Engineer: The target is an N-acetyltransferase from Eubacteriales: MKDIIYKNVPIITKRLCIKKITADELILIREETKYEEFYKMTCRPIFKMDKNELEEFYKNMIQKENTVIFSITRIEDGALIGKVSFNDYNPRNNSMELGYYIIPRYRKNGYMSEALTNLFNVLFGIIRINKIYAQTASFNAQSIGLLKKMNFKKDAILRDHHELDGKLYDEYIFSVLYKEWECFKS

The starting binder is a nanobody: QVQLQESGGGLVQPGGSLRLSCAASGYTSGGYSDNWVRQAPGEGREWVSGISSKKGRTYYADSVKGRFTIARDNVKNTLYLLMDSLKSDDTAVYYCARAVASTTSNVGILYWGQGTQVTVSS

Modelled complex:
């Protein structure tokens, strides 16, 4: 699965180059992310790591058998726009979890929808995955907007699943199925 | 139309060095990125390194980081890959590729060279 997916890179879109991410790119994304933004984006405990610890952590993450991670770079100037991951591949269900991040100054340019459209052509069109799903906090209007733009449907609400500043918020699960993607493609 | 021609491949012993060149001809308007991609016998393509035209940002695959250096001479319109500490698993056909952002279509354009063989064996 993983090797077959990576054989399709580099993927060239109108403005973007999509390729296998490197540990240095993950570190750069982490360094470009303010603590407050990072704190909002995850409901998991946050661990401080020095640069050497981060490099080892990211190398291990990149090597996980059930995970593929792409860097998204802008063709014209090489700017690192963000990343897209497909995690927790389940070969029985033929499903993966989508994660993504755009560095804030590059948001609202349609870059992530452009990247996901082309990545879905590989995952659904070539690999024939059955389902891609994503989790996002109920307060993350930007992520919800992107998922709706990509024709994801809300499958679930996980009540009081995301703590932020002493309050509990719902987490949403959004999904898109192969058969739905196939309809949108045509 | 962009045309790309690689050169500098050859046979080298493990631990050796090679310098690959890619001469580009033709006009490219706007921003582009130049890349090295390799393909070992019986395997898929592996992206190796890239450099942007506007800011000269460089990127390396983890497999070659610290051993390979990408460089571009904009006056000569030539891309280089300096390969040091070569290993047997670096044996592959090496292609240069230019990714050009599209201003008129929904898809970017990827131009490929013909490839140059690098063989690392004792």
């Amino acid at each position: 699965m993983k090797d077959i997916i990576y054989k399709n890179v580099p993927i060239i879109t109108k403005r973007l180059c999509i390729k296998k991410i490197t540990a240095d790119e993950l570190i750069l994304i982490r360094e470009e992310t303010k603590y407050e933004e990072f704190y909002k984006m995850t409901c998991r405990p946050i661990f401080k790591m020095d640069k050497n610890e981060l490099e080892e952590f990211y190398k291990n993450m990149i090597q996980k058998e059930n995970t593929v991670i792409f860097s998204i770079t802008r063709i014209e100037d090489g700017a690192l726009i963000g990343k897209v991951s497909f995690n927790d591949y389940n070969p029985r269900n033929n499903s993966m979890e989508l994660g993504y991040y755009i560095i804030p100054r590059y948001r609202k340019n349609g870059y992530m929808s452009e990247a996901l459209t082309n990545l879905f052509n590989v995952l659904f069109g070539i690999i024939r995955i059955n389902k891609i799903y994503a989790q996002t906090a109920s307060f993350n209007a930007q992520s919800i907007g992107l998922l709706k733009k990509m024709n994801f449907k809300k499958d679930a609400i996980l009540r009081d699943h995301h703590e932020l500043d002493g309050k509990l918020y719902d987490e949403y699960i959004f999904s898109v199925l192969y058969k739905e993607w196939e309809c949108f493609k045509s | 139309q962009v045309q790309l021609q690689e050169s500098g491949g050859g046979l080298v012993q493990p631990g050796g060095s090679l310098r690959l060149s890619c001469a580009a001809s033709g006009y490219t308007s706007g921003g582009y990125s130049d890349n090295w991609v390799r393909q070992a016998p019986g395997e898929g393509r592996e992206w190796v390194s890239g450099i942007s035209s506007k800011k000269g940002r460089t990127y390396y695959a983890d497999s070659v980081k610290g051993r390979f250096t990408i460089a571009r001479d904009n006056v000569k319109n030539t891309l280089y890959l300096l390969m040091d500490s070569l290993k047997s698993d670096d044996t592959a056909v090496y292609y240069c590729a230019r990714a050009v952002a599209s201003t008129t279509s929904n898809v970017g354009i990827l131009y490929w060279g013909q490839g140059t063989q690098v063989t690392v064996s004792s």

How does it sit?

Analyst: All structures and binding effects here are computed, not measured. Numbering runs sequentially along each chain, not by an antibody scheme.

The binder's CDR3 rests on target Ile12 and Ile75 and makes backbone hydrogen bonds with Thr13 and Lys14. CDR2 covers the target loop from Glu76 to Ala79, while the framework meets target Lys19, Thr22 and Asp24.

Engineer: That is our working design. What about the binder swaps Tyr32Ile + Ala101Ile? Tyr32, in CDR1, grazes target Ile75 and Glu76, and Ala101, in CDR3, rests against Ile75.

Analyst: The mutant is predicted to bind worse, with no reliable placement on the target. Isoleucine may crowd position 101, but either swap could be responsible.

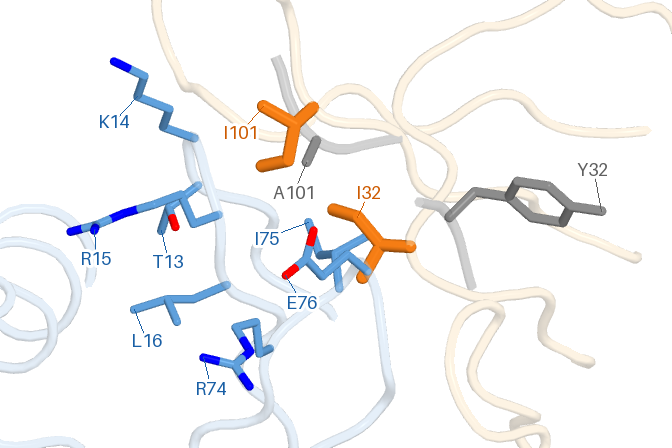
Tyr32Ile + Ala101Ile is overlaid on the earlier pose near target Ile75 and Glu76, with old side chains gray, new ones orange and target residues blue. Here and below, any dashes link polar atoms that lie close in one sampled model; some don't hold up in repeat predictions, and the text doesn't count them.

Engineer: And Ala99Glu + Ala101Asp? Both CDR3 alanines contact target Ile75, and Ala99 also meets Ile12.

Analyst: That ranks lower, and its pose is uncertain. Burying carboxylates against hydrophobic side chains is probably costly.

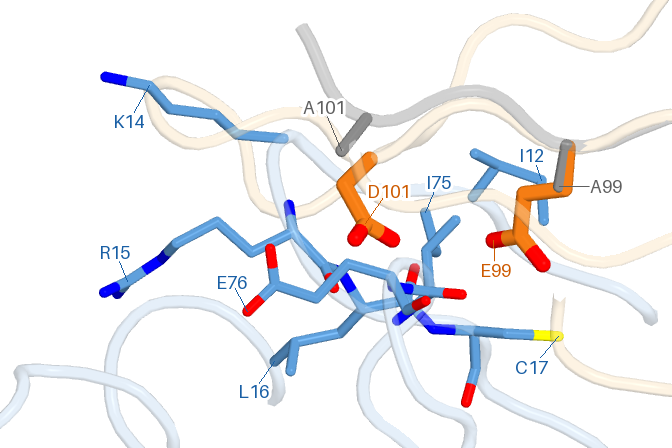
Ala99Glu + Ala101Asp is overlaid on the earlier pose beside target Ile12 and Ile75.

Engineer: Take Lys55Asn + Ile109Ser. Lys55 in CDR2 brushes target Asp77, and Ile109 in CDR3 brushes Ile12.

Analyst: The pair is predicted to diminish binding. No dependable pose emerges, and such faint original contacts don't explain the loss.

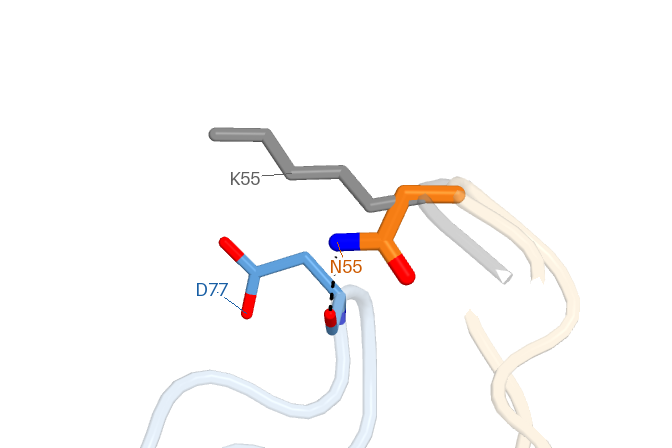
Lys55Asn is shown beside target Asp77.

Engineer: What of Gly31Glu + Lys55Ser? Besides changing that lysine, it replaces a CDR1 glycine at the edge of target Ile75 and Glu76.

Analyst: It ranks lower, without a settled pose. Adding negative charge and removing positive charge may be unfavorable beside the target's acidic Glu76 and Asp77.

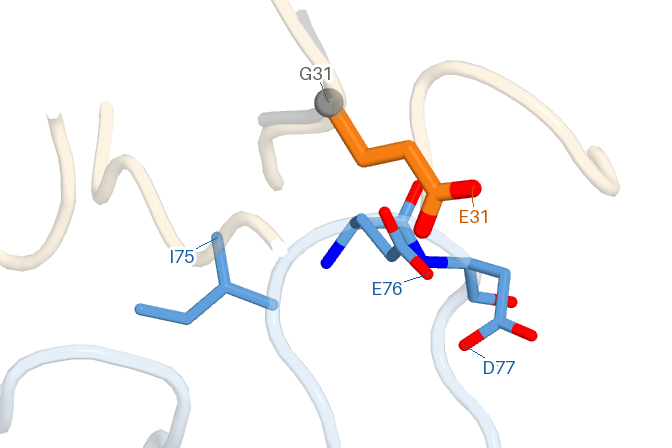
Gly31Glu is overlaid on the earlier pose near target Ile75, Glu76 and Asp77.

Engineer: Asn106 in CDR3 only skims target Lys14. How does Asn106Thr fare?

Analyst: It is predicted to bind worse and cannot be placed confidently. Threonine's branching might disturb the loop's shape, though the contacts offer no explanation.

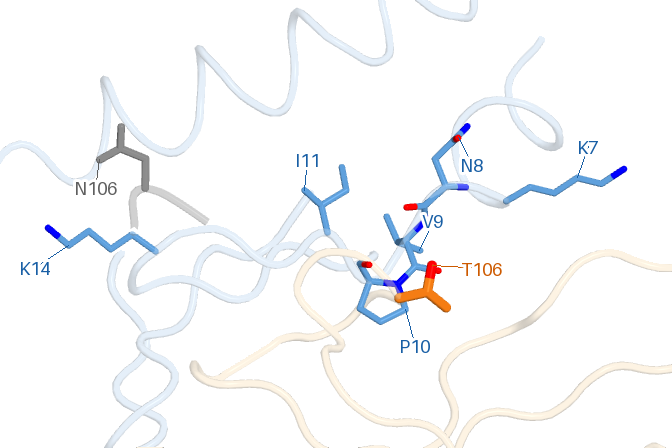
Asn106Thr is overlaid on the earlier pose near target Pro10 and Lys14.

Engineer: Consider Tyr32Phe + Ser105Ile. Tyr32 lightly touches target Ile75 and Glu76, and Ser105 in CDR3 just reaches Lys14.

Analyst: This mutant ranks lower, with no trustworthy pose. Both swaps remove a hydroxyl, but whether that matters is unclear.

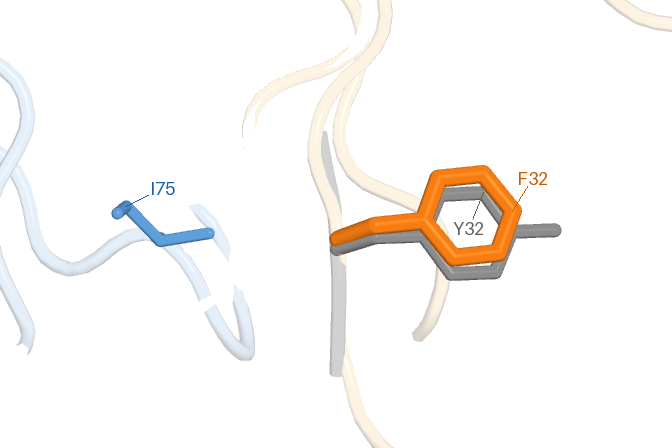
Tyr32Phe is shown beside target Ile75.

Engineer: And Val100Tyr + Val107Leu in CDR3? Val100 grazes target Ile75, while Val107 skirts Ile12, Thr13 and Lys14.

Analyst: Together they are predicted to diminish binding, and the placement becomes uncertain. The extra bulk may not suit the loop, though neither swap can be singled out.

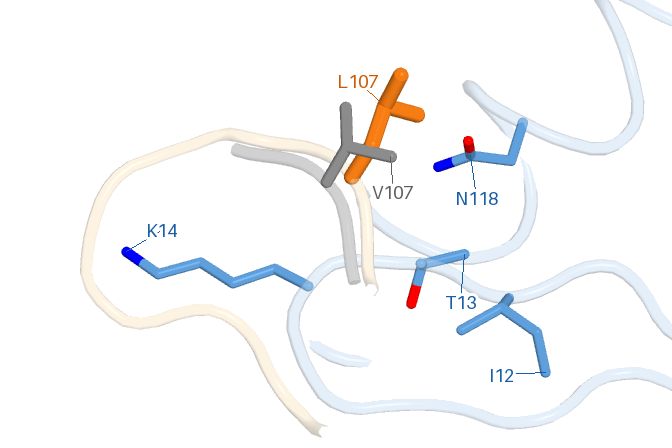
Val107Leu is shown with target Ile12, Thr13, Lys14 and Asn118.

Engineer: Arg57 in CDR2 lies against target Gly78 and Ala79. What does Arg57Lys do?

Analyst: The mutant is predicted to bind worse and lacks a reliable pose. The charge is unchanged, so arginine's flat, hydrogen-bonding guanidinium group probably matters here.

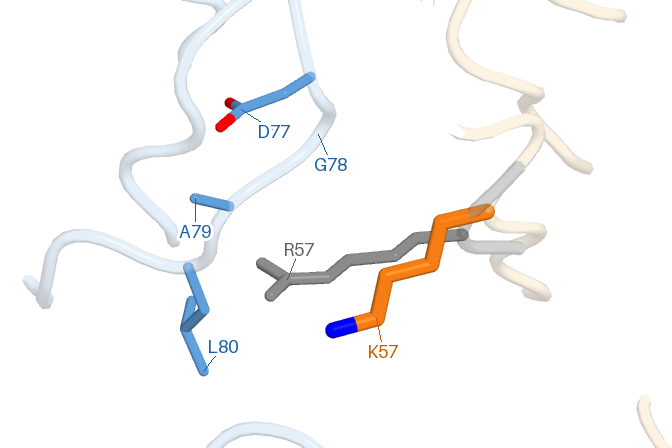
Arg57Lys is shown against target Asp77, Gly78, Ala79 and Leu80.

Engineer: What about Ala99Val, where the alanine nestles against target Ile12 and Ile75?

Analyst: It ranks lower, with no clear pose, so the start remains the working design. Valine is hydrophobic too, which suggests a lack of room. That also fits the earlier mutant with glutamate here.

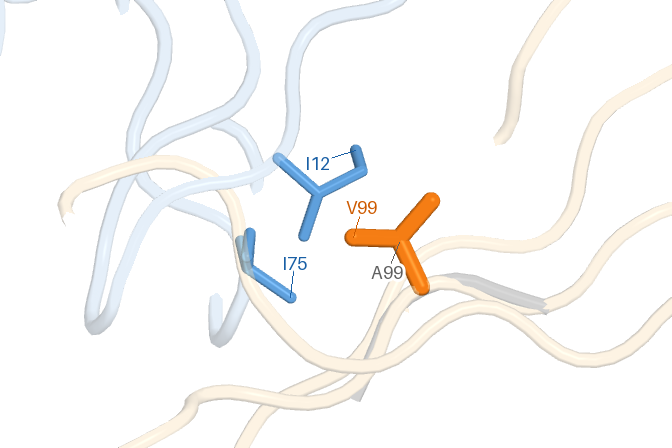
Ala99Val is overlaid on the earlier pose beside target Ile12 and Ile75.

Engineer: And Lys55Gly + Ile109Thr, at the positions brushing target Asp77 and Ile12?

Analyst: This pair is predicted to boost binding and enters the working design. Gly55 has no steady target contact, and Thr109 still only grazes Ile12. Elsewhere, binder Ser33 now rests on target Ile75, and binder Arg57 hydrogen-bonds to the Asp77 backbone. Glycine may let CDR2 turn in a way that asparagine and serine don't, but every swap at 55 comes with a second one, so the credit is uncertain.

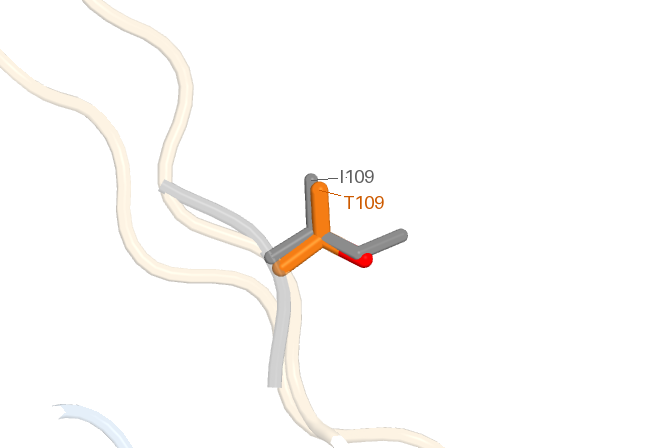
Ile109Thr is shown with no target residue near enough to draw.

Engineer: Ser52 in CDR2 sits against target Asp77 and hydrogen-bonds to its backbone. How about Ser52Lys?

Analyst: It is predicted to bind far worse than the working design, with no credible pose. Lysine complements aspartate in charge, but it probably cannot fit where serine makes that close backbone bond.

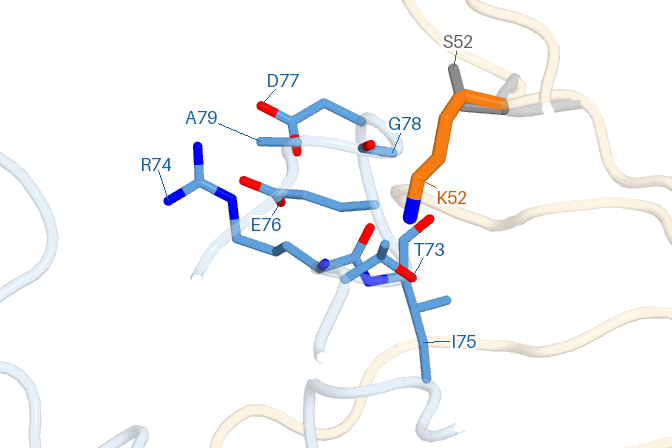
Ser52Lys is overlaid on the earlier pose near target Glu76, Asp77 and Gly78.

Engineer: Take Val107Leu + Leu110Val in CDR3. Val107 now grazes only target Lys14, and Leu110 leans on Ile12.

Analyst: That ranks far lower, and no placement is convincing. The shorter valine may lose contact with Ile12, but Val107Leu also appears in an earlier lower-ranked mutant and could contribute.

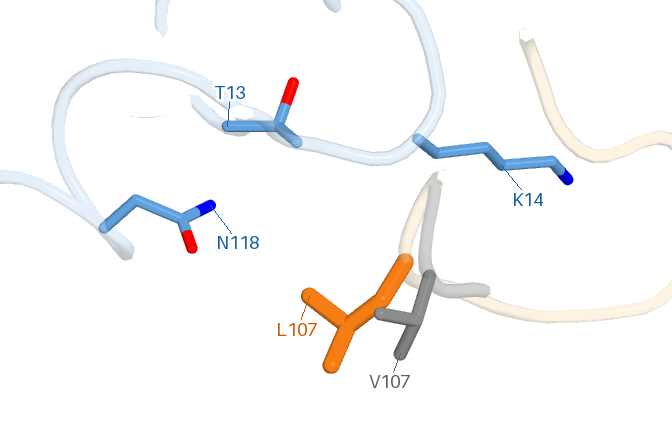
Val107Leu is shown near target Thr13, Lys14 and Asn118.

Engineer: What of Val107Gln + Thr109Ile? The old residues skim target Lys14 and Ile12 respectively, and the second swap restores the starting isoleucine.

Analyst: The mutant is predicted to bind better and becomes the working design. Gln107 hydrogen-bonds to target Asn118, Ile109 stays marginal to Ile12, and binder Ser33 eases off Ile75. Glutamine's amide offers a bond that valine and leucine cannot, a plausible reason, though the two swaps aren't separated.

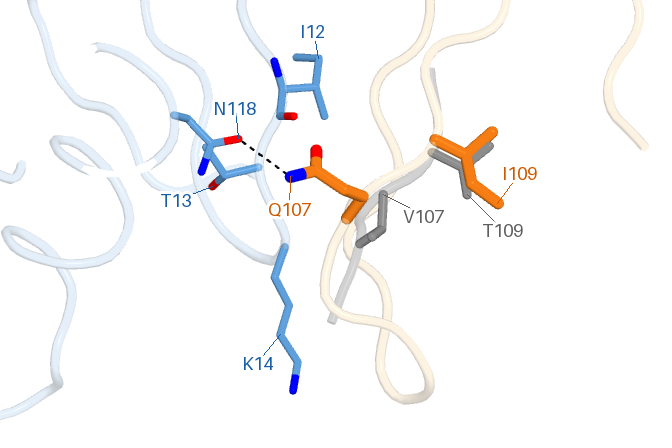
Val107Gln + Thr109Ile is shown with target Ile12, Thr13, Lys14 and Asn118.

Engineer: So Ser33, in CDR1, now hardly reaches target Ile75. What happens with Ser33Phe?

Analyst: It is predicted to boost binding greatly and is carried forward. The ring contacts target Cys17, Thr73, Ile75 and Gly78, and the backbone of binder Gly31 gains a hydrogen bond to Glu76. Binder Gln107 loses its bond to Asn118. Phenylalanine likely covers a largely nonpolar patch that serine is too small to fill, outweighing that loss.

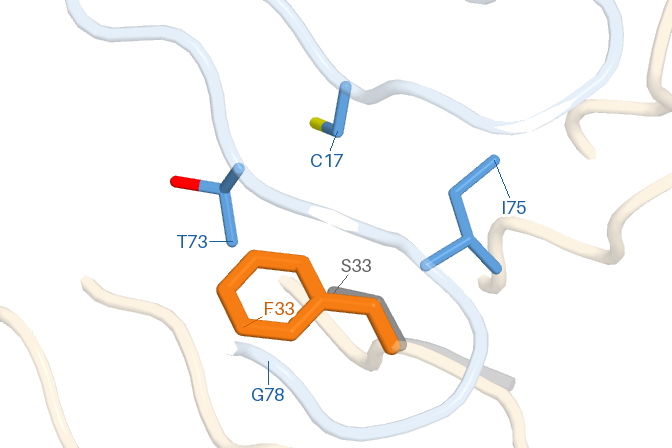
Ser33Phe is shown with target Cys17, Thr73, Ile75 and Gly78.

Engineer: And Leu110Trp, replacing the CDR3 leucine that rests on target Ile12?

Analyst: Predicted binding is about unchanged, so leucine stays. Tryptophan keeps Ile12 and reaches target Pro10 and Cys17, but binder Arg45 loses a hydrogen bond to the target's Lys7 backbone. The gain and loss may cancel.

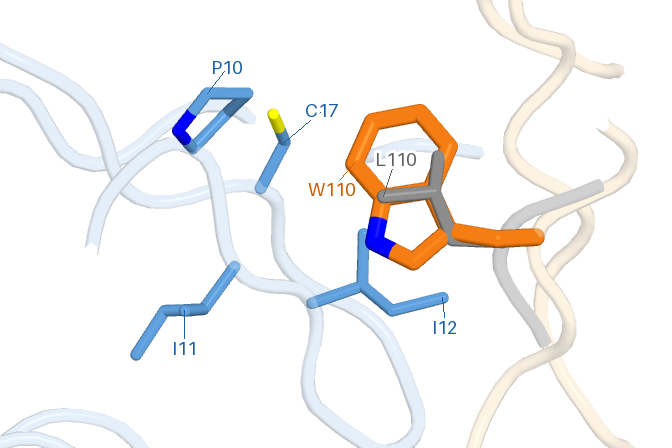
Leu110Trp is shown with target Pro10, Ile11, Ile12 and Cys17.

Engineer: Which design ranks highest overall?

Analyst: The one with Ser33Phe + Lys55Gly + Val107Gln, which ranks far higher than the start and has a confidently predicted interface: QVQLQESGGGLVQPGGSLRLSCAASGYTSGGYFDNWVRQAPGEGREWVSGISSKGGRTYYADSVKGRFTIARDNVKNTLYLLMDSLKSDDTAVYYCARAVASTTSNQGILYWGQGTQVTVSS

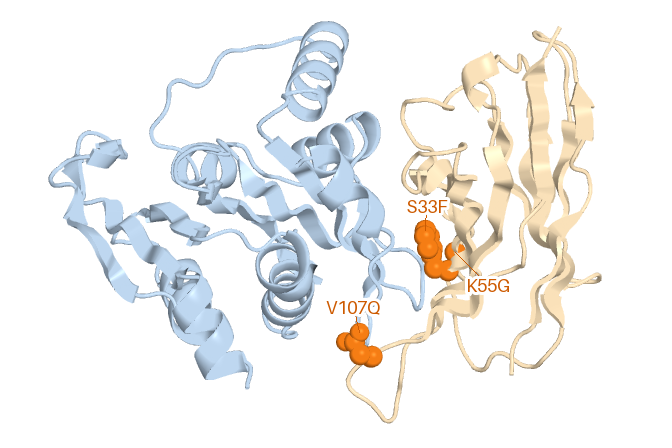
The whole complex shows the target in pale blue and the binder in pale orange, with orange spheres marking side chains that differ from the start.

Engineer: What does this target want from a binder?

Analyst: The predictions favor hydrophobic cover of the right size around target Ile12 and Ile75. That means an aromatic ring at binder position 33, small alanines at 99 and probably 101, and leucine or tryptophan at 110. Alongside, binder Ser102 and Gly108 pair backbones with target Lys14 and Thr13, while Gln107 ends up bonding to the Ile12 backbone and resting on Thr13.

At the target's acidic loop, they favor a small hydrogen-bonding Ser52, salt bridges from binder Lys54 to Glu76 and Arg57 to Asp77, and binder Tyr59 bonded to the Gly78 backbone. Glycine may help at 55. Framework residues, including Trp47, Asp62 and Lys65, extend the interface.

They disfavor extra bulk at 52 or 99, lysine at 57 and threonine at 106. Judging only from paired swaps, acidic side chains facing the target's isoleucines or its acidic loop are also best avoided.